Designing a minibinder against ribonuclease P protein component

The target is the ribonuclease P protein component from Microbacteriaceae.

Target sequence: MLDRAHRLALPTDFRRIIRRGTKQTSSLVVAYAAPSDRGLSRFGMVTSKAVGNAPTRNRVRRQLRAIAWEVKDNYSADFVIRALPAAAQSSWEELHTDVLRAIRTLGEQLQ

Starting binder sequence: QYFYFDEEAERRFRVAVRIYRAAKRRSDGEPTDEEEETIQGIMDYFADKGLLEAFLEAAERFYLQ

Here is the predicted structure of the unmutated complex.
Amino acid sequence: MLDRAHRLALPTDFRRIIRRGTKQTSSLVVAYAAPSDRGLSRFGMVTSKAVGNAPTRNRVRRQLRAIAWEVKDNYSADFVIRALPAAAQSSWEELHTDVLRAIRTLGEQLQ
Amino acid sequence: QYFYFDEEAERRFRVAVRIYRAAKRRSDGEPTDEEEETIQGIMDYFADKGLLEAFLEAAERFYLQ
Repeated sequence: MLDRAHRLALPTDFRRIIRRGTKQTSSLVVAYAAPSDRGLSRFGMVTSKAVGNAPTRNRVRRQLRAIAWEVKDNYSADFVIRALPAAAQSSWEELHTDVLRAIRTLGEQLQ
Repeated sequence: QYFYFDEEAERRFRVAVRIYRAAKRRSDGEPTDEEEETIQGIMDYFADKGLLEAFLEAAERFYLQ
């Protein structure tokens, strides 16, 4: 479970990262990242009804949080991950590989 | 900046503002876990309407007051 210290919660944080961050787009997600001043990474996930119904959105969000948990200590950056409709149709392996690549690319660009 | 929210969106926006104002009054300045889940649903709603950035901008204005 991604604990509170690694979660984005405030509108100021989401807006800063989406507006001022660097961006990576794939067929499965749009990922944004900006530097963190907290000494650790924080993650925010966005879905929509285009991804699916509530159970499907909750599953995709849980998958994204599990991926973020794996790399929560790898960078000092704030990330927003927006699921695209194809994320609901992807295998775990496809989503996992794709999101990790996006996070790594963005995190290394900020170092 | 001019906000355009219909009645359903406005109700959700008012809930979000209430949560963020309460969070600002707490020592850590953050929503509780339960409040965060409510905010998540609200953000999904606005994202579905193509209004996520408008929501975040409007919410930021109230949070910084």

All structures and outcomes here come from computer prediction rather than measurement, and real binding may differ.

What does Gln40Glu do in the binder's second helix? It is predicted to improve binding. Gln40 hydrogen-bonds to the backbone of target Met45 and rests against target Arg61. Glutamate gives up that hydrogen bond but forms salt bridges with the target's Arg61 and Arg65, so a negative charge seems to suit this basic patch better than a neutral amide. The variant becomes the incumbent, the best design so far and the basis for the next round.

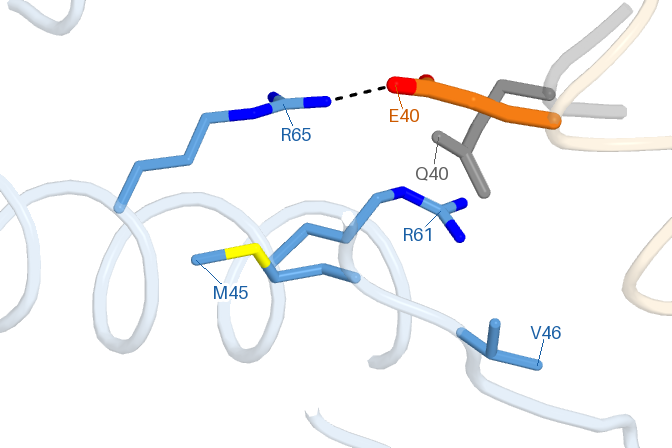
Gln40Glu, with the old side chain in gray, the new one in orange and target residues Met45, Val46, Arg61 and Arg65 in blue. These views use one predicted model apiece and draw its polar contacts as dashes; the text follows the consensus of the predictions, so the two can differ.

How does the binder fare with Tyr20Leu/Asp33Trp/Asp44Ile/Asp48Glu? It ranks far worse, with no reliable placement on the target. In the incumbent, Tyr20 lies against target Leu10 and Pro11, Asp33 pairs with target Arg4 and Arg7, and Asp48 touches target Lys49. Asp44 hydrogen-bonds to the target's Thr47 and forms salt bridges with its Arg57 and Arg61. Trading aspartates for hydrophobic side chains beside arginines is a plausible cause, though no replacement is isolated. The incumbent stays.

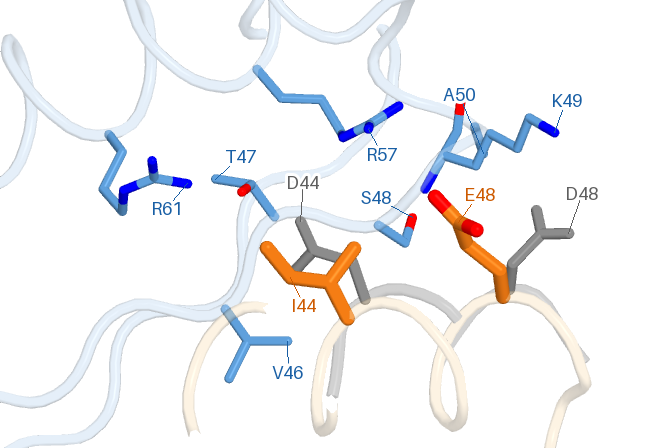
Asp44Ile and Asp48Glu, with target residues Thr47, Lys49, Arg57 and Arg61 among those drawn.

What follows from Pro31Tyr/Glu36Tyr/Asp44Met/Leu52Tyr? The modelled interaction gets much weaker, and the complex is too uncertain to read new contacts from. The set removes the charges that pair Glu36 with target Arg7 and Asp44 with target Arg57 and Arg61. It also puts bulky rings where Pro31 meets target Arg4 and Ala9 and where Leu52 meets target Val46. Lost charge or crowding could be responsible, and none of it is kept.

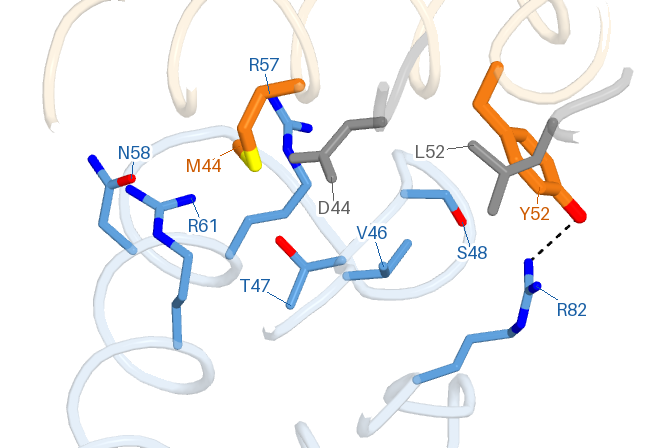
Asp44Met and Leu52Tyr, shown with target residues including Val46, Thr47, Arg57 and Arg61.

What happens with Gly29Trp/Asp44Trp? The pair is predicted to impair binding severely, leaving no trustworthy pose. Gly29, in a binder loop, only grazes target Leu10, and tryptophan there may restrict the backbone. At position 44, tryptophan cannot reproduce aspartate's salt bridges with target Arg57 and Arg61. Either could matter, and the incumbent is retained.

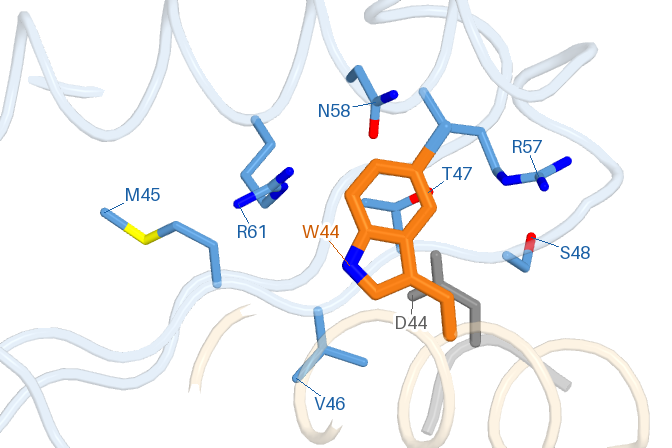
Asp44Trp and nearby target residues, including Thr47, Arg57 and Arg61.

What about Thr32Ser, in the same loop? The design ranks about the same. Threonine and serine alike just brush target Arg4, so the methyl group appears to contribute little. Binder Pro31 loses its packing against target Ala9 at no evident cost. Thr32 stays.

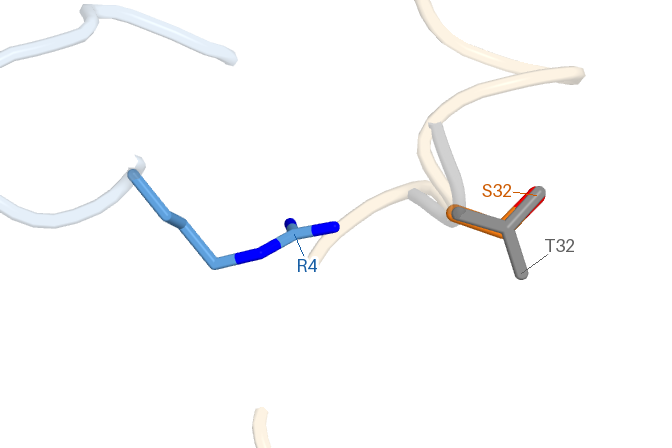
Thr32Ser beside target Arg4.

What is the effect of Glu30Arg/Phe62Ala? It is predicted to boost binding. Glu30, in the loop, has a salt bridge with target Arg4. Arginine instead hydrogen-bonds to the backbone of the target's Arg4 and Arg7 and lies against its Ala9, while binder Asp28 picks up a salt bridge with Arg4 and Pro31 leaves Ala9. These gains may outweigh the positive charge now close to the target's arginines. Position 62, in the third helix, has no lasting target contact before or after, but its share cannot be separated. Both replacements enter the incumbent.

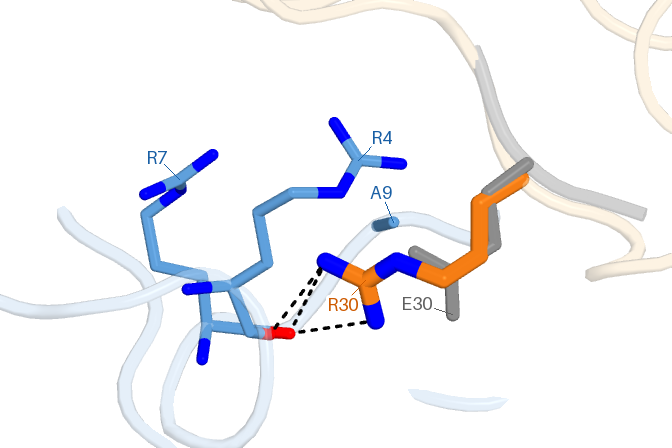
Glu30Arg with target Arg4, Arg7 and Ala9.

What does Pro31Tyr do on its own? The modelled interaction becomes far weaker. The backbone of Pro31 hydrogen-bonds to target Arg4, whereas tyrosine packs against target Ala9 and bonds to its backbone. Binder Asp28 loses its salt bridge with Arg4, and binder Arg30 loses its hydrogen bonds to the target backbone. Proline's rigid ring probably holds the loop in a shape that lets its neighbors make these contacts, and it remains in place.

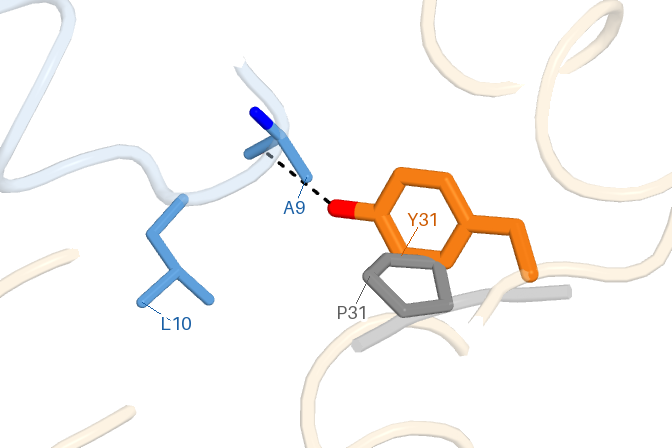
Pro31Tyr next to target Ala9 and Leu10.

Where does Glu40Met/Glu60Gln/Tyr63Phe/Leu64Phe leave the design? It ranks worse. Met40 still lies against target Arg61 but cannot form the salt bridges with Arg61 and Arg65. In the third helix, Gln60 turns a salt bridge with target Arg15 into a hydrogen bond, Phe63 gives up tyrosine's packing on target Leu10 and only skims Pro11, and Phe64 touches target Thr12 as leucine does. Binder Glu37 gains a salt bridge with target Arg65, apparently not enough to compensate. Lost charge at position 40 would fit the first round, though the other replacements may contribute. The set is dropped.

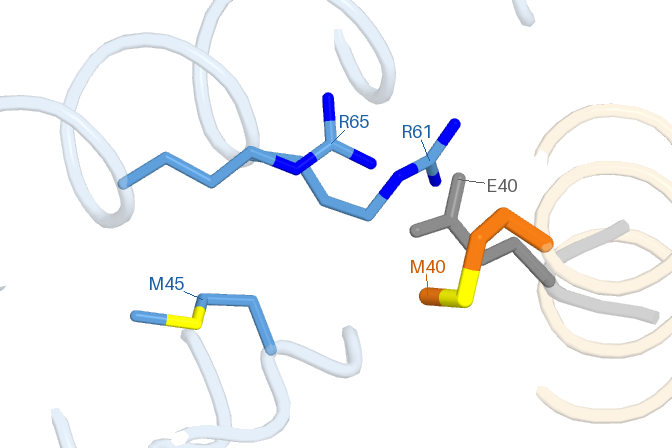
Glu40Met with target Met45, Arg61 and Arg65.

How does Arg30Gln/Glu36Asp/Asp48Leu/Leu56Ile turn out? It is predicted to diminish binding sharply, and no dependable pose emerges. Gln30 may not reach the target backbone as arginine does, and Asp36 shortens the side chain that pairs with target Arg7. Leu48 removes a negative charge beside target Lys49, while Ile56 changes the shape of a residue nestled against target Pro11, Phe14 and Arg15. The cause cannot be singled out, and the incumbent stands.

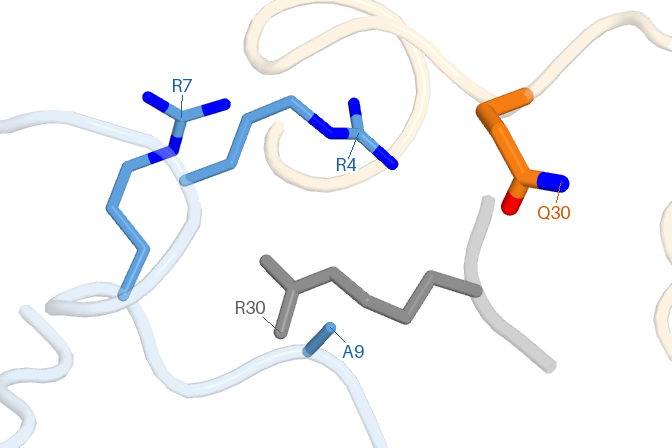
Arg30Gln, with the variant laid onto the earlier design's pose, near target Arg4, Arg7 and Ala9.

What comes of Phe3Pro, near the binder's N-terminus? Predicted binding is essentially unchanged. Neither side chain makes a persistent contact with the target from this loop, which fits the lack of effect. The replacement is not adopted in this round.

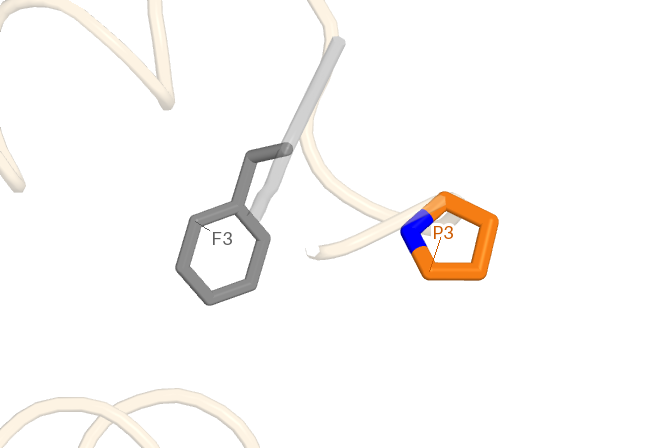
Phe3Pro, with the old binder laid onto the new pose and no target residue close enough to draw.

How does the interface respond to Glu36Lys/Met43Tyr/Glu53Met/Glu60Asn? The modelled interaction gets much weaker. Lys36 loses the salt bridge with target Arg7, and although it reaches the target's Arg4 backbone and Ala9, it brings like charge close to Arg4. Binder Asp33 also loses Arg7. Tyr43 keeps methionine's contact with target Phe14 and adds a hydrogen bond to the Ala9 backbone, and Met53 stays against target Ile18. Asn60 touches target Thr12 and Arg15 without a salt bridge. The lost charge pairs probably outweigh the additions, which include a salt bridge from binder Glu57 to target Arg19. Nothing carries forward.

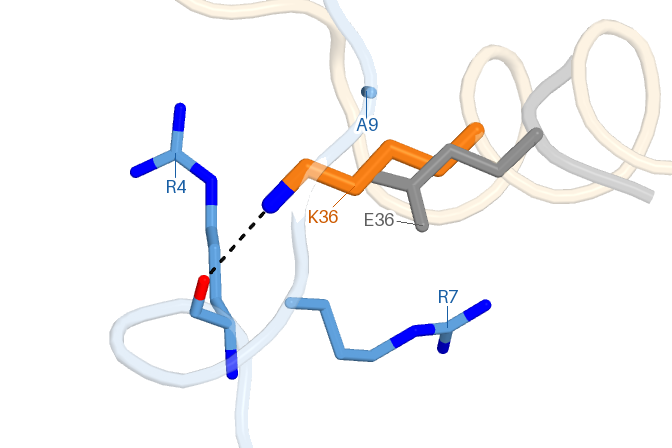
Glu36Lys with target Arg4, Arg7 and Ala9.

What does Thr32Ser do now that the loop carries Arg30? The design again ranks about level with the incumbent. Either side chain makes only glancing contact with target Arg4, suggesting that the two small hydroxyl residues are interchangeable here. Threonine is kept.

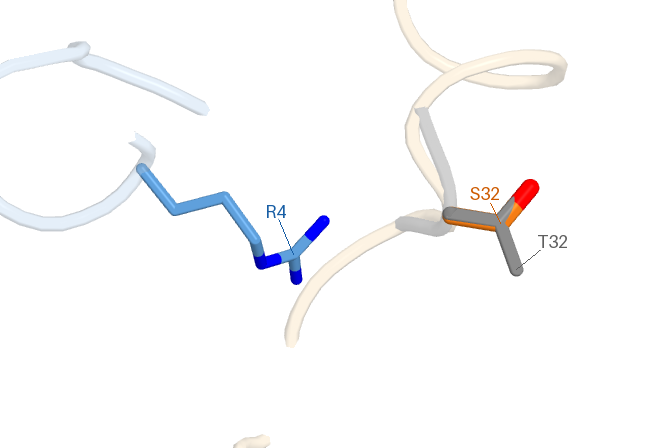
Thr32Ser and target Arg4.

What is the result of Tyr20Leu/Arg30Leu/Ala59Gly/Glu60Asp? It is predicted to impair binding greatly. Leu20, in the first helix, keeps target Pro11 but loses Leu10. Leu30 touches Leu10 but cannot make arginine's hydrogen bonds to the target backbone, and binder Asp28 lets go of target Arg4. Gly59 hardly reaches Pro11, where alanine packs, and glycine tends to destabilize helices. Asp60 keeps the salt bridge with target Arg15 and adds a hydrogen bond to Thr12, making it a less likely cause than the disrupted loop and thinner packing. The incumbent is unchanged.

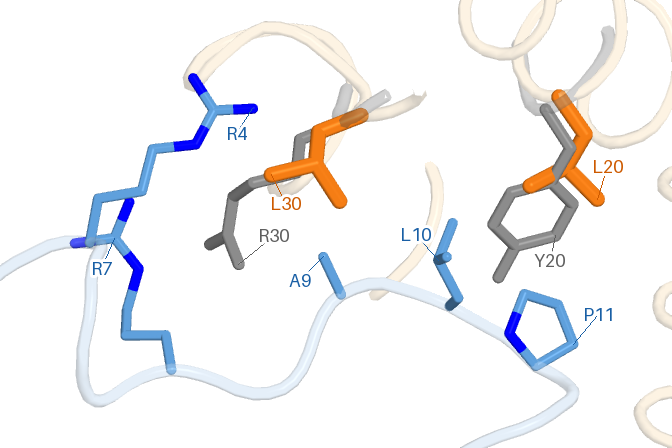
Arg30Leu and Tyr20Leu with target Arg4, Arg7, Ala9, Leu10 and Pro11.

And Tyr20Lys/Asp33Leu/Leu52Ile/Leu64Gln? This variant ranks far worse. Lys20 retains target Pro11 but not Leu10, Gln64 loses leucine's contact with target Thr12, and Ile52 preserves the packing on target Val46. Leu33 merely lies against target Arg4, where aspartate forms salt bridges with Arg4 and Arg7. Binder Asp28 and Glu36 lose their salt bridges to these arginines too. The collapse of this charged network is a likely explanation, though it cannot be pinned on one replacement. The variant is set aside.

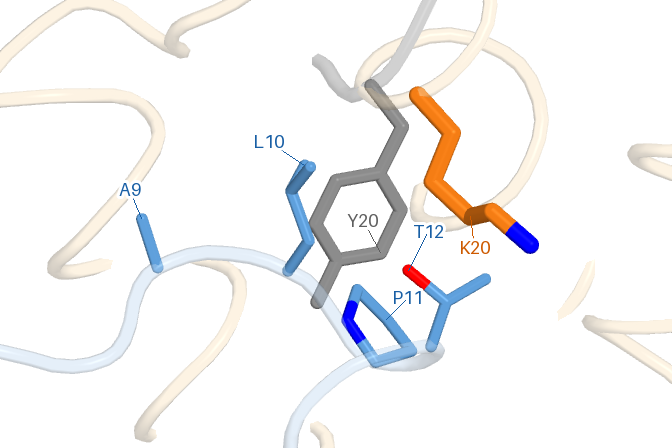
Tyr20Lys with target Ala9, Leu10, Pro11 and Thr12.

What does Glu36Gln/Glu40Lys/Leu52Met/Glu60Phe bring? It is predicted to diminish binding drastically, with no credible docked arrangement. The replaced glutamates all pair with target arginines: Glu36 with Arg7, Glu40 with Arg61 and Arg65, and Glu60 with Arg15. Neutralizing or reversing those charges probably matters more than the milder change at Leu52, beside target Val46. The incumbent holds.

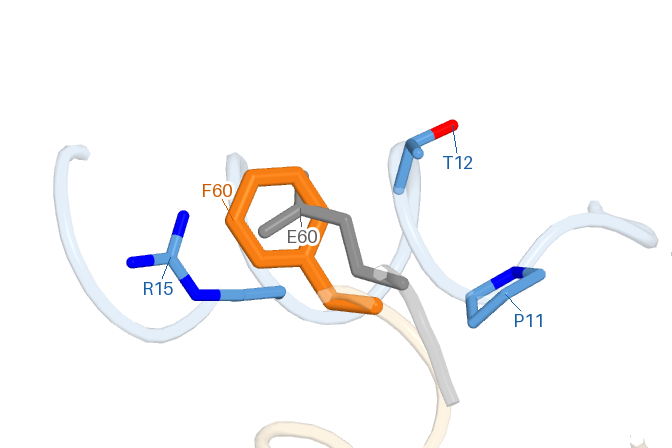
Glu60Phe with target Pro11, Thr12 and Arg15.

What about Ala58Ile, in the third helix? The modelled interaction is about as strong as before. Neither alanine nor the larger isoleucine consistently touches the target, so the extra bulk seems tolerated but adds nothing at the interface. The incumbent keeps alanine in this round.

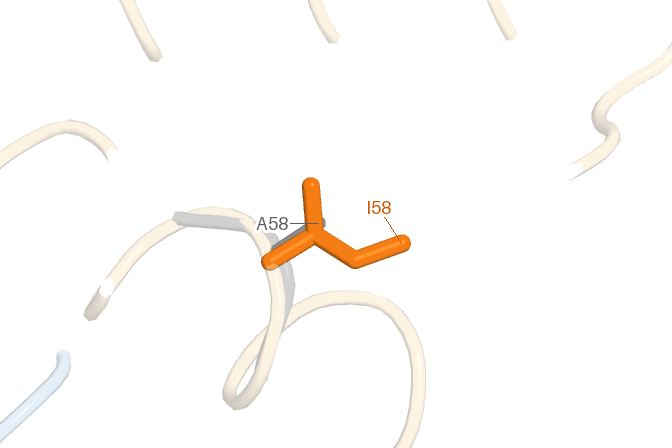
Ala58Ile, with no target residue near enough to be drawn.

What happens with Phe3Pro/Phe13Ala/Ala58Ile/Arg61Lys? The combination is predicted to improve binding. None of these binder positions has a steady target contact before or after, and binder Glu53 even loses its packing on target Ile18, so the contacts do not explain the gain. Phe3Pro and Ala58Ile were each neutral alone, which points to Phe13Ala in the first helix, Arg61Lys in the third, or a joint effect. All four pass into the new incumbent.

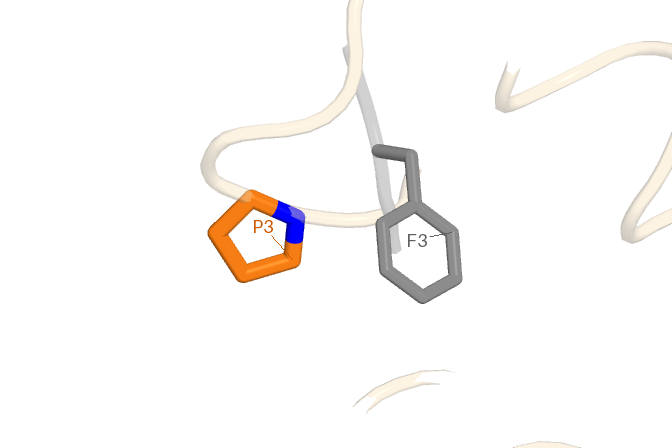
Phe3Pro, with the old binder laid onto the new pose and no target residue within drawing range.

How does Tyr20Arg/Asp44Leu fare? It ranks far worse and cannot be placed on the target with confidence. Arg20 puts a positive charge where tyrosine rests against target Pro11. Leu44 can supply neither aspartate's side-chain hydrogen bonding to target Thr47 nor its salt bridges with target Arg57 and Arg61. Either replacement may be at fault, and neither is kept.

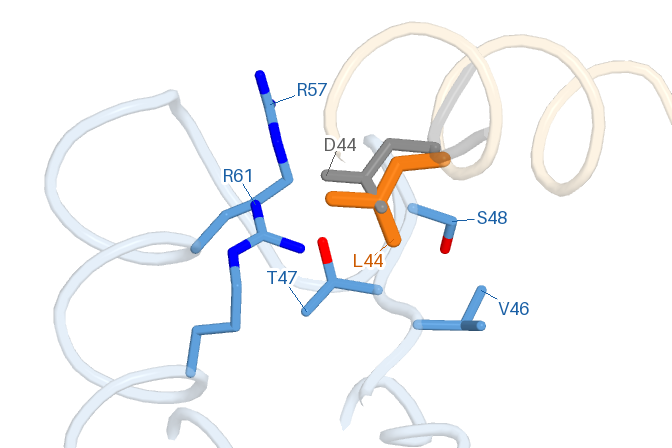
Asp44Leu, with the variant laid onto the earlier design's pose, near target residues including Thr47, Arg57 and Arg61.

The best design overall carries Phe3Pro/Phe13Ala/Glu30Arg/Gln40Glu/Ala58Ile/Arg61Lys/Phe62Ala. It ranks far better than the starting binder, and its interface is predicted with confidence.

Final binder sequence: QYPYFDEEAERRARVAVRIYRAAKRRSDGRPTDEEEETIEGIMDYFADKGLLEAFLEIAEKAYLQ

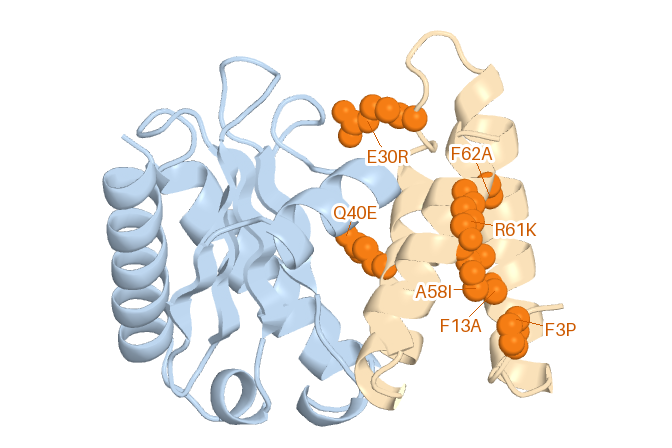
The whole final complex, with the target in pale blue, the binder in pale orange and side chains that differ from the start as orange spheres.

What, then, does this target want from a binder? The predictions favor acidic side chains facing its arginines: Asp28, Asp33 and Glu36 toward target Arg4 and Arg7, Glu40 and Asp44 toward the patch of target Arg57, Arg61 and Arg65, and Glu60 toward target Arg15. Glu40 has the cleanest support. Every variant lacking Asp44, which also hydrogen-bonds to target Thr47, ranks far worse, though each carries other replacements.

In the binder's loop, the predictions favor proline at position 31 and, less conclusively, arginine at 30, a positive charge that reaches the target backbone. The packing is carried by binder Tyr20, Met43, Leu56, Ala59, Tyr63 and Leu64, whose hydrophobic surfaces cover the target's stretch from Leu10 to Arg15. Positions 3, 32 and 58 tolerate the changes tried. The predictions argue against tyrosine in place of Pro31, against thinning that packing, and against hydrophobic or positive side chains in place of the acids that meet the target's arginines.